User: Which surface does this antibody Fv cover on its target, a four helix bundle protein from Chitinophagaceae?

Target: MFLKLNHQKLDVYDASQRLVFECYKLCKSLPPEERFGMISQVRRAALSIHLNISEGASRKSQTERKRYYEIARGSIVELDASLDVANSLNYIRKEDISDLGKAIIRCFQILSGLMR

Starting design: VH: EVQLQQSGPELVQPGASVKISCKTSGYPYFIYRFHWVKQSHGKSLEWIGGIIRENGETSYKQSFKDKATLTVDKSSSTAYMELNSLTSEDSAVYYCATLHFLYWGQGTLVTVSA VL: DILLTQSPAILSVSPGERVSFSCRASQSVSDNLHWFQQRINGSPRLLIEYASSSLSGIPSRFSGSGSGTDFTLTINSVESEDIADYYCQQTRSLPLTFGSGTKLEIK

The predicted pose of the binder on its target:
């Protein structure tokens, strides 16, 4: 919020913002009884992805950057698994979250590339 | 539904300044970058710069570095662009965009009278 | 600055025809190339991002291809509502740049 960070990795930063946006859009369609369950988990995963990308982008060491990017990528996997549960509970249909699915794939691919 | 509402058209004299606003609605609490784009009459789109809502960090195309000043008011989710020392070459439609150009404002026509 | 060259400047086609828009970058942009539609008096509209990824709500007749320096937007069967200017944009490096545009006309 107050820090000025280096954003030379424009793709991953913008990809993570789109992913967070799609997650919050999803949460508007989840039932209110999931406020402290699935809604909380989706929001936490989305924030973890963004925060670890921002932390990694600020590090000078490639080893340290990779560590934070691995955490972000793990949070993407956690998010994807949560969507499987939401689908099984009939909260969502895959066709209604295609933009979120594309955002997940893009962000995962960019992070995987940055960690090679 | 995300919408970007820009301030209305401006008719200004050479040498003056103008401040264009871009207000988001739909979800004011997301972290995203605002971009500003110039489109002169009958011409292509030209990126001016961007500002990160979260921390106010800016980037500018070199040719706009001394022309444009980008700011943001996080509490109202409003981005601003101030254009200074206006000339006829600054007459254009100016757009704001966010979420990696997924959403665009309606454009603000700036006309600098000769 | 990365220059994006769009060709041709004007495409004139009949309804139902397949049309392709070309965008060439002065250096590789990987897949960080995006396509926009702008109707008369309208704001730009994102159609395709990252060379080939369509957004929900975009008609399936629109598709994108390419990587590196040569990119193509295709409308499989043109409809009258597709009359617009089409722009490519790169986000690989600052400053962000747009192509000069291609105008689509219906005969």
């Amino acid at each position: 919020m107050f820090l000025k960070l280096n954003h030379q990795k424009l793709d991953v930063y913008d990809a993570s913002q789109r992913l967070v946006f799609e997650c919050y859009k999803l949460c508007k369609s989840l039932p209110p009884e999931e406020r402290f369950g699935m809604i909380s988990q989706v929001r936490r995963a989305a924030l973890s992805i963004h925060l670890n990308i921002s932390e990694g982008a600020s590090r000078k060491s490639q080893t340290e950057r990779k560590r934070y990017y691995e955490i972000a990528r793990g949070s993407i996997v956690e998010l994807d698994a949560s969507l499987d549960v939401a689908n099984s509970l009939n909260y969502i249909r895959k066709e209604d979250i295609s933009d979120l699915g594309k955002a997940i794939i893009r962000c995962f691919q960019i992070l995987s590339g940055l960690m090679r | 539904e995300v919408q970007l509402q820009q301030s209305g058209p401006e008719l200004v004299q050479p040498g003056a300044s103008v401040k264009i606003s871009c207000k988001t609605s739909g979800y004011p609490y997301f972290i995203y970058r605002f971009h500003w784009v110039k489109q002169s009459h009958g011409k292509s789109l030209e990126w001016i710069g961007g500002i990160i809502r979260e921390n106010g960090e800016t980037s500018y195309k070199q040719s706009f570095k001394d022309k444009a000043t980008l700011t943001v008011d996080k509490s109202s989710s409003t981005a601003y662009m101030e254009l200074n020392s206006l000339t006829s070459e600054d007459s254009a439609v100016y757009y704001c965009a966010t979420l990696h150009f997924l959403y665009w404002g309606q454009g603000t026509l700036v006309t600098v009278s000769a | 600055d990365i220059l994006l060259t769009q060709s041709p400047a004007i495409l004139s086609v009949s309804p139902g025809e397949r049309v392709s828009f070309s965008c060439r970058a002065s250096q590789s942009v990987s897949d960080n190339l995006h396509w926009f539609q702008q109707r008369i008096n309208g704001s730009p509209r994102l159609l395709i991002e990252y060379a080939s990824s369509s957004l929900s709500g975009i008609p399936s007749r629109f598709s994108g291809s390419g990587s590196g320096t040569d990119f193509t937007l295709t409308i499989n069967s043109v409809e009258s509502e597709d009359i617009a200017d089409y722009y490519c944009q790169q986000t690989r490096s600052l400053p962000l740049t747009f192509g000069s545009g291609t105008k689509l006309e219906i005969k």

Model: It covers a helical face with an aromatic patch at Phe21 and Tyr24, and charges at Asp11, Asp14, Arg18, Asp99 and Arg106. Binder residues carry HC or LC for heavy or light chain, numbered sequentially along each; unlabelled residues are the target's. All structures and binding effects here are computed, not measured.

User: The first round combines HC p.Ile31Lys, LC p.Ser53Lys and LC p.Thr91Ile. HC Ile31 rests on His50, LC Ser53 grazes Lys102, and LC Thr91 grazes Leu10 and Asp11. Would they raise or lower binding?

Model: Lower it sharply, the predictions say, so the starting design stays. No reliable pose emerges. A lysine beside Lys102 might be repelled, but the cause is unresolved.

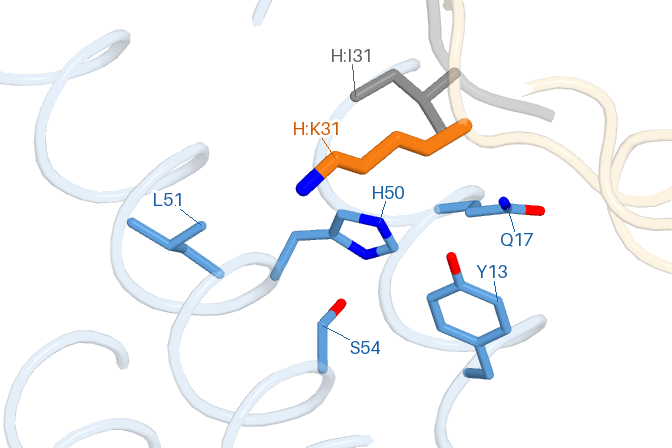
HC p.Ile31Lys near target Tyr13, Gln17 and His50, with the old side chain gray, the new orange and the target blue. These views use one predicted model apiece and draw its polar contacts as dashes; only those that persist from model to model count as bonds in the text.

User: Do HC p.Tyr32Thr, p.Ile52Thr and p.Glu57Gln improve binding? HC Tyr32 brushes Gln17, HC Ile52 meets Tyr13, and HC Glu57 touches Lys4 and hydrogen-bonds to Leu5's backbone.

Model: No, predicted binding stays about the same, and none is kept. HC Thr32 hydrogen-bonds to Gln17, HC Thr52 still meets Tyr13, and HC Gln57 loses its contacts. Gain and loss may cancel.

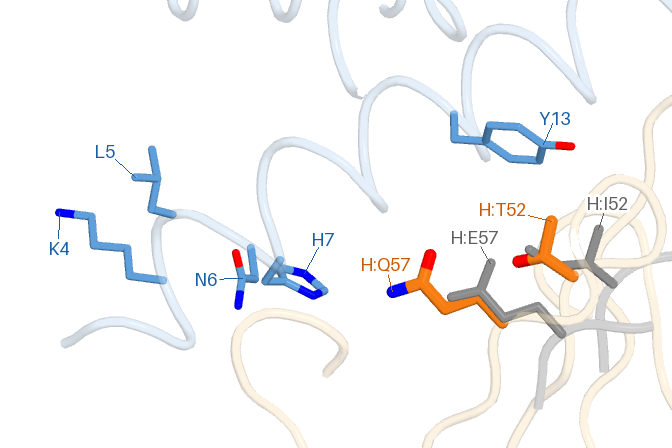
HC p.Glu57Gln and p.Ile52Thr with target Lys4, Leu5 and Tyr13.

User: Comment on HC p.Leu99Ile, HC p.His100Gln and LC p.Arg92Tyr. HC Leu99 touches Phe21 and bonds through its backbone to Arg18, HC His100 lies against Asp14, and LC Arg92 has no stable partner.

Model: They favor predicted binding and give the best design so far. HC Ile99 keeps only Phe21, and HC Leu102 leaves Arg18. HC Gln100 touches Asp14 and hydrogen-bonds to Arg18, as suits a neutral amide between opposite charges. LC Tyr92 lies against His7, adding a backbone hydrogen bond. Either new contact could contribute.

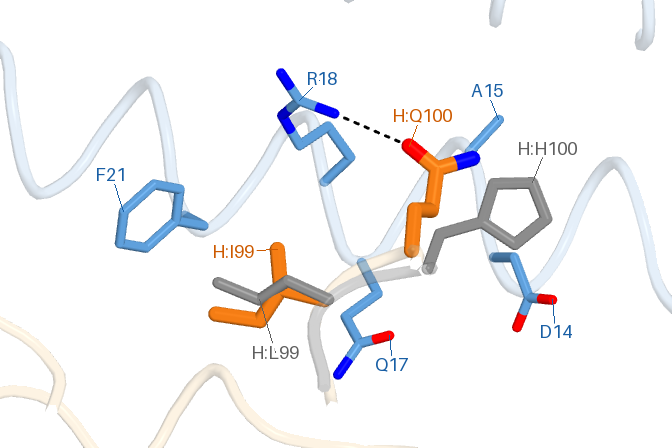
HC p.His100Gln and p.Leu99Ile with target Asp14, Arg18 and Phe21.

User: Is HC p.Tyr29Ile with LC p.Leu55Asp a gain-of-binding variant? HC Tyr29 skims Leu47; LC Leu55 skims Arg18 and Asp99.

Model: No, it loses predicted binding and is dropped. HC Ile29 finds no lasting contact, and LC Asp55 sits near Asp99, where like charges probably repel.

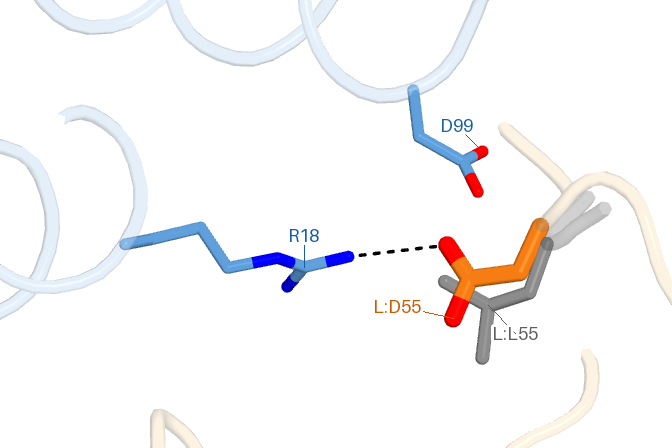
LC p.Leu55Asp with target Arg18 and Asp99.

User: Which way would HC p.Tyr32Leu, HC p.Gln100His and LC p.Asp31Lys move binding? HC Tyr32 now touches Tyr13, Gln17 and His50, HC Gln100 spans Asp14 and Arg18, and LC Asp31 salt-bridges Arg106.

Model: Far down, in the predictions, so they are discarded. No dependable pose forms. Reversing the charge facing Arg106 is one suspect, and undoing HC Gln100 another.

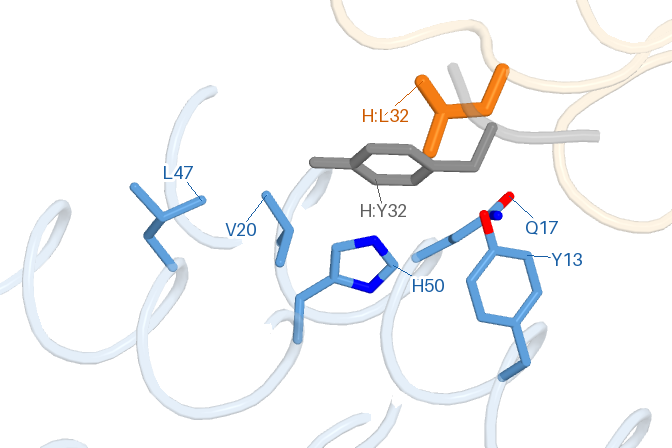
HC p.Tyr32Leu with target Tyr13, Gln17 and His50.

User: Does HC p.Phe30Asn alone make it bind better? That ring sits against Val20, Phe21 and Tyr24.

Model: Yes, predicted binding rises, giving the best design so far. HC Asn30 has no persistent contact, but HC Tyr27 and HC Pro28 gain Tyr24, and HC Tyr29 gains Val20. HC Tyr27 leaves Lys28, and HC Tyr32 stops packing against Tyr13. Removing the ring may let this loop, CDR-H1, settle better on the hydrophobic patch.

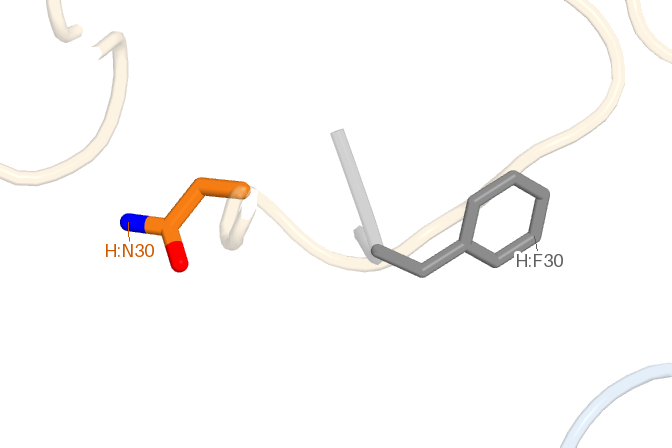
HC p.Phe30Asn, with the old binder overlaid on the new pose and no target residue near enough to draw.

User: Assess HC p.Tyr103Leu, LC p.Glu49Tyr and LC p.Ser53Tyr. HC Tyr103 contacts Phe21, LC Glu49 salt-bridges Arg18, and LC Ser53 touches Lys102.

Model: They strongly disfavor predicted binding and are set aside. The pose is uncertain, though losing both an aromatic contact and Arg18's countercharge could plausibly hurt.

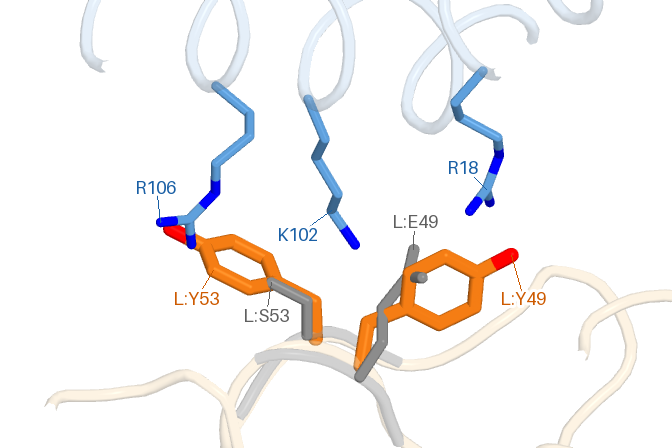
LC p.Glu49Tyr and p.Ser53Tyr, overlaid on the earlier pose, with target Arg18, Lys102 and Arg106.

User: Would HC p.Ile31Ser, LC p.Asp31Gln and LC p.Tyr50Glu count as a gain? HC Ile31 touches Gln17, Val20 and His50; LC Asp31 pairs with Arg106, and LC Tyr50 lies against it.

Model: No, the predicted loss is large, and none stays. HC Ser31 keeps His50 and bonds through its backbone to Gln17. LC Gln31 lets go of Arg106. LC Glu50 takes over that salt bridge but approaches Asp11, so repulsion may spoil the exchange.

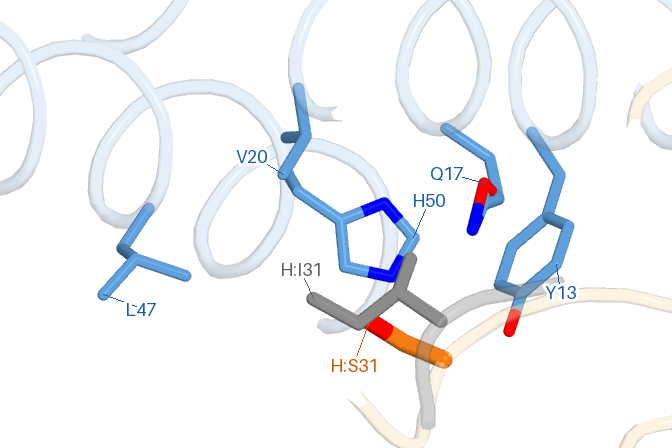
HC p.Ile31Ser with target Gln17, Val20 and His50.

User: Would HC p.Gly26Val, HC p.Ile52Val and LC p.Leu55Phe raise or lower binding? HC Gly26 grazes Tyr24, HC Ile52 meets Tyr13, and LC Leu55 grazes Arg18 and Asp99.

Model: Lower it greatly, as modelled, so they go. HC Val26 has no regular partner, HC Val52 hardly reaches Tyr13, and LC Phe55 adds nothing. Elsewhere LC gains hydrogen bonds to Asp11 and Arg106, while CDR-H1 loses contacts with Leu10, Tyr13 and Tyr24. That loop may be displaced.

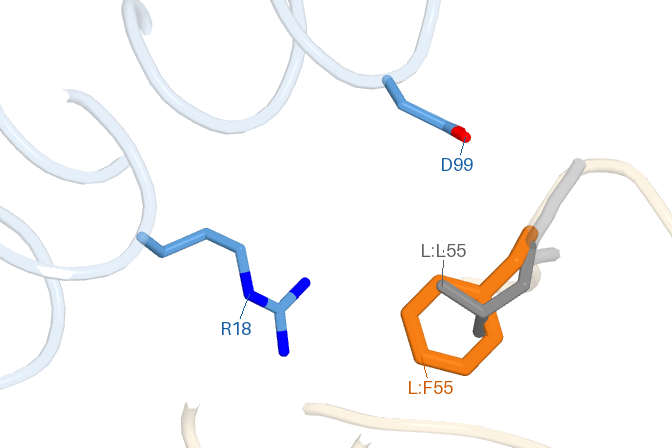
LC p.Leu55Phe with target Arg18 and Asp99.

User: Do HC p.Tyr32Leu and LC p.Leu96Ala help? HC Tyr32 touches Gln17 and bonds through its backbone to Tyr13; LC Leu96 currently has no firm contact.

Model: No, predicted binding is about level, and neither is adopted. HC Leu32 loses Gln17 but keeps the backbone bond, which needs no ring. LC Ala96 stays unengaged. Both old side chains seem dispensable.

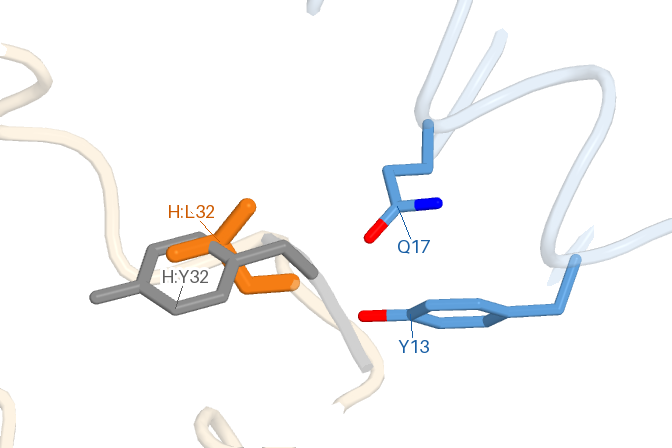
HC p.Tyr32Leu with target Tyr13 and Gln17.

User: Comment on HC p.Tyr27Asp, HC p.Glu57Ser and LC p.Ser56Trp. HC Tyr27 covers Phe21 and Tyr24, bonding to Phe21's backbone. HC Glu57 now salt-bridges Lys9, and LC Ser56 hydrogen-bonds to Asp99.

Model: They heavily disfavor predicted binding and are rejected. With no trustworthy pose, reasons are guesses: aspartate may suit the aromatic patch poorly, and tryptophan may crowd Asp99.

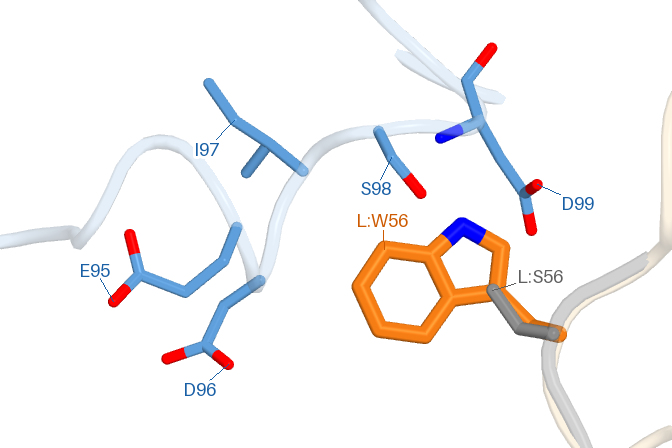
LC p.Ser56Trp, overlaid on the earlier pose, with target Asp96, Ser98 and Asp99.

User: Is HC p.Arg33Tyr with LC p.Tyr50Met a gain? HC Arg33 salt-bridges Asp14, touches Leu10 and bonds through its backbone to Gln17. LC Tyr50 flanks Arg106.

Model: No, it loses much predicted binding and is not kept. No convincing pose results. Tyrosine cannot balance Asp14's charge, and methionine offers Arg106 no ring; either could matter.

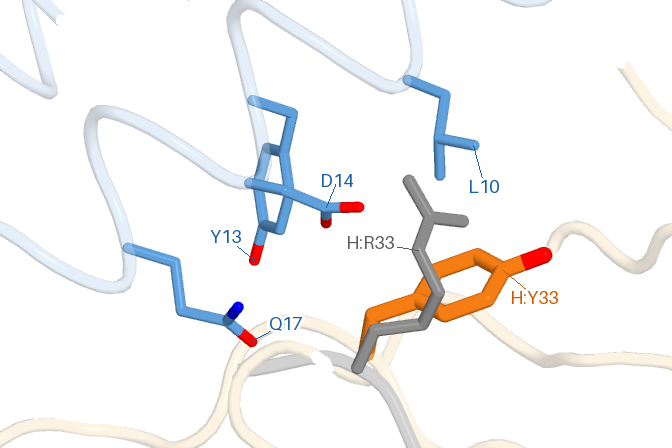
HC p.Arg33Tyr, overlaid on the earlier pose, with target Leu10, Asp14 and Gln17.

User: Would HC p.Tyr32Leu with LC p.Asn32Tyr raise or lower binding? HC Tyr32 still contacts Tyr13 and Gln17, while LC Asn32 now holds nothing consistently.

Model: Raise it, the predictions say, making this the best design so far. HC Leu32 keeps the backbone bond to Tyr13. LC Tyr32 rests against Asp11 and hydrogen-bonds to it. Tyrosine's longer reach may explain the gain, since the HC substitution appeared in a neutral pair earlier, but neither is tested alone.

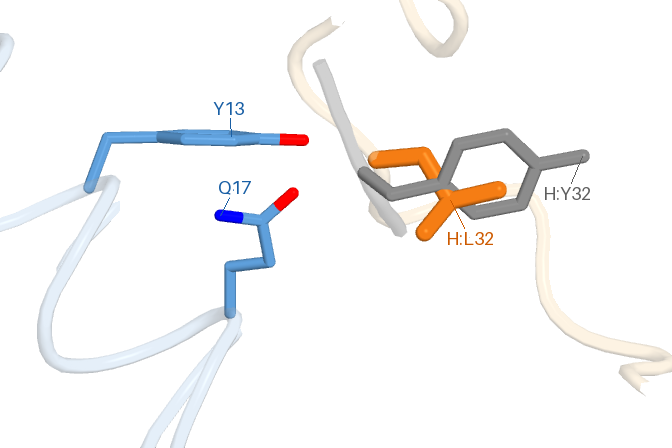
HC p.Tyr32Leu beside target Tyr13 and Gln17.

User: Do HC p.Gly26Trp, HC p.Leu32Asp and LC p.Tyr92Ala improve binding? HC Gly26 skims Tyr24; the backbones of HC Leu32 and LC Tyr92 bond to Tyr13 and His7, respectively.

Model: No, predicted binding falls, so they are dropped. HC Trp26 reaches Phe21, Tyr24 and Lys28, but HC Asp32's backbone bond switches to Gln17 and LC Ala92 loses His7. HC Tyr27's bond to Phe21 also goes. The added packing apparently cannot repay the losses.

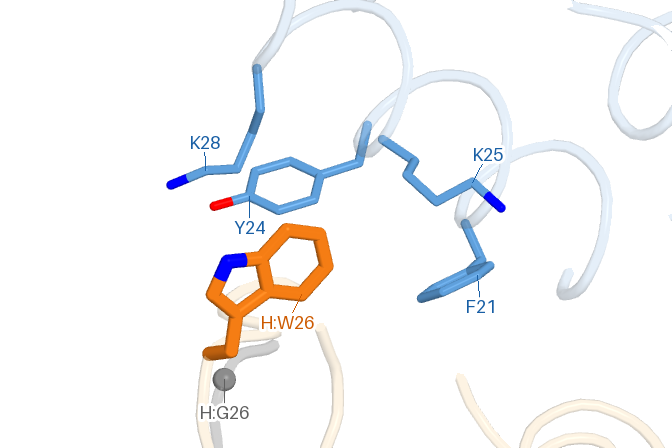
HC p.Gly26Trp with target Phe21, Tyr24 and Lys28.

User: Assess HC p.Tyr29Arg, HC p.Tyr103Ala and LC p.Tyr50Leu. HC Tyr29 touches Val20 and Tyr24, HC Tyr103 touches Phe21, and LC Tyr50 touches Arg106.

Model: They disfavor predicted binding and are left out. LC Leu50 still meets Arg106, but HC Arg29 and HC Ala103 disengage, and HC Tyr27 leaves Phe21. Uncovering the aromatic patch probably outweighs new contacts at Gln17 and Arg18.

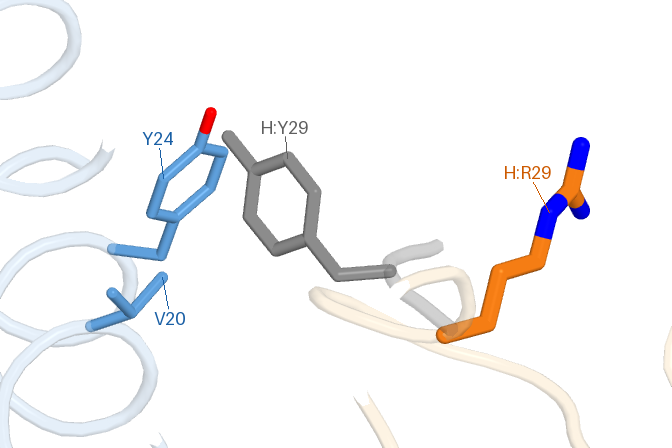
HC p.Tyr29Arg with target Val20 and Tyr24.

User: Is HC p.Ile31Ser alone a gain-of-binding variant? The isoleucine contacts Gln17, Val20 and His50.

Model: No, it is predicted to be roughly neutral and is not adopted. HC Ser31 keeps only His50, while HC Leu32 and HC Ile99 pick up Gln17, perhaps compensating. This suggests the earlier loss involving this serine came from the accompanying LC substitutions.

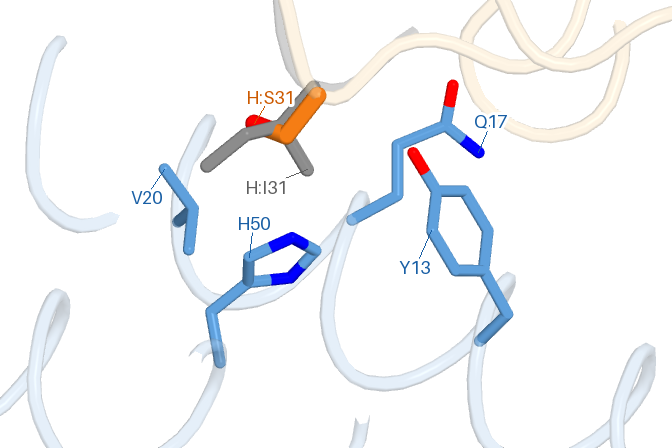
HC p.Ile31Ser with target Tyr13, Gln17, Val20 and His50.

User: Which design is best overall?

Model: The one carrying HC p.Phe30Asn, p.Tyr32Leu, p.Leu99Ile and p.His100Gln, with LC p.Asn32Tyr and p.Arg92Tyr. Its interface is confidently modelled, and its predicted binding far exceeds the starting design's.

Its sequence: VH: EVQLQQSGPELVQPGASVKISCKTSGYPYNILRFHWVKQSHGKSLEWIGGIIRENGETSYKQSFKDKATLTVDKSSSTAYMELNSLTSEDSAVYYCATIQFLYWGQGTLVTVSA VL: DILLTQSPAILSVSPGERVSFSCRASQSVSDYLHWFQQRINGSPRLLIEYASSSLSGIPSRFSGSGSGTDFTLTINSVESEDIADYYCQQTYSLPLTFGSGTKLEIK

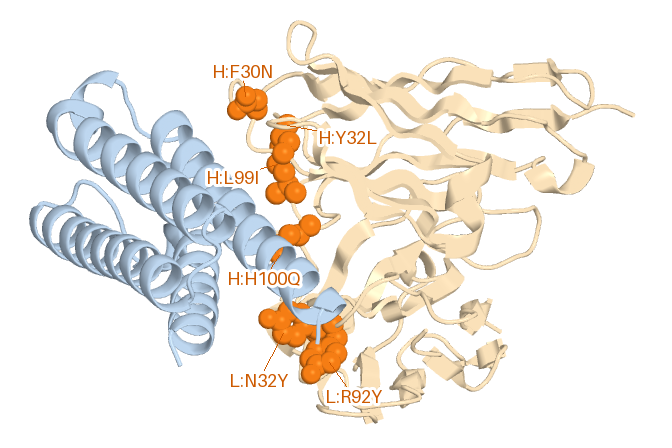
The whole final complex, with the target pale blue, the binder pale orange and the changed side chains as orange spheres.

User: What does this target want from a binder?

Model: The predictions favor aromatic and hydrophobic cover for Val20, Phe21 and Tyr24, from HC Tyr27, HC Tyr29, HC Ile99 and HC Tyr103, with asparagine rather than phenylalanine at HC 30. They favor opposite charges: HC Arg33 for Asp14, LC Glu49 for Arg18 and LC Asp31 for Arg106, beside the ring of LC Tyr50. Neutral hydrogen-bonding residues complete the interface: HC Gln100 at Arg18, LC Tyr32 at Asp11, LC Ser56 at Asp99 and LC Tyr92, through its backbone, at His7. HC 31 tolerates serine, and HC 32 leucine.

Most of this rests on grouped substitutions, so individual roles are inferred. The predictions advise against breaking those salt bridges, placing acids near Asp11 or Asp99, adding bulk at HC 26, or stripping rings from the tyrosines covering Phe21 and Tyr24.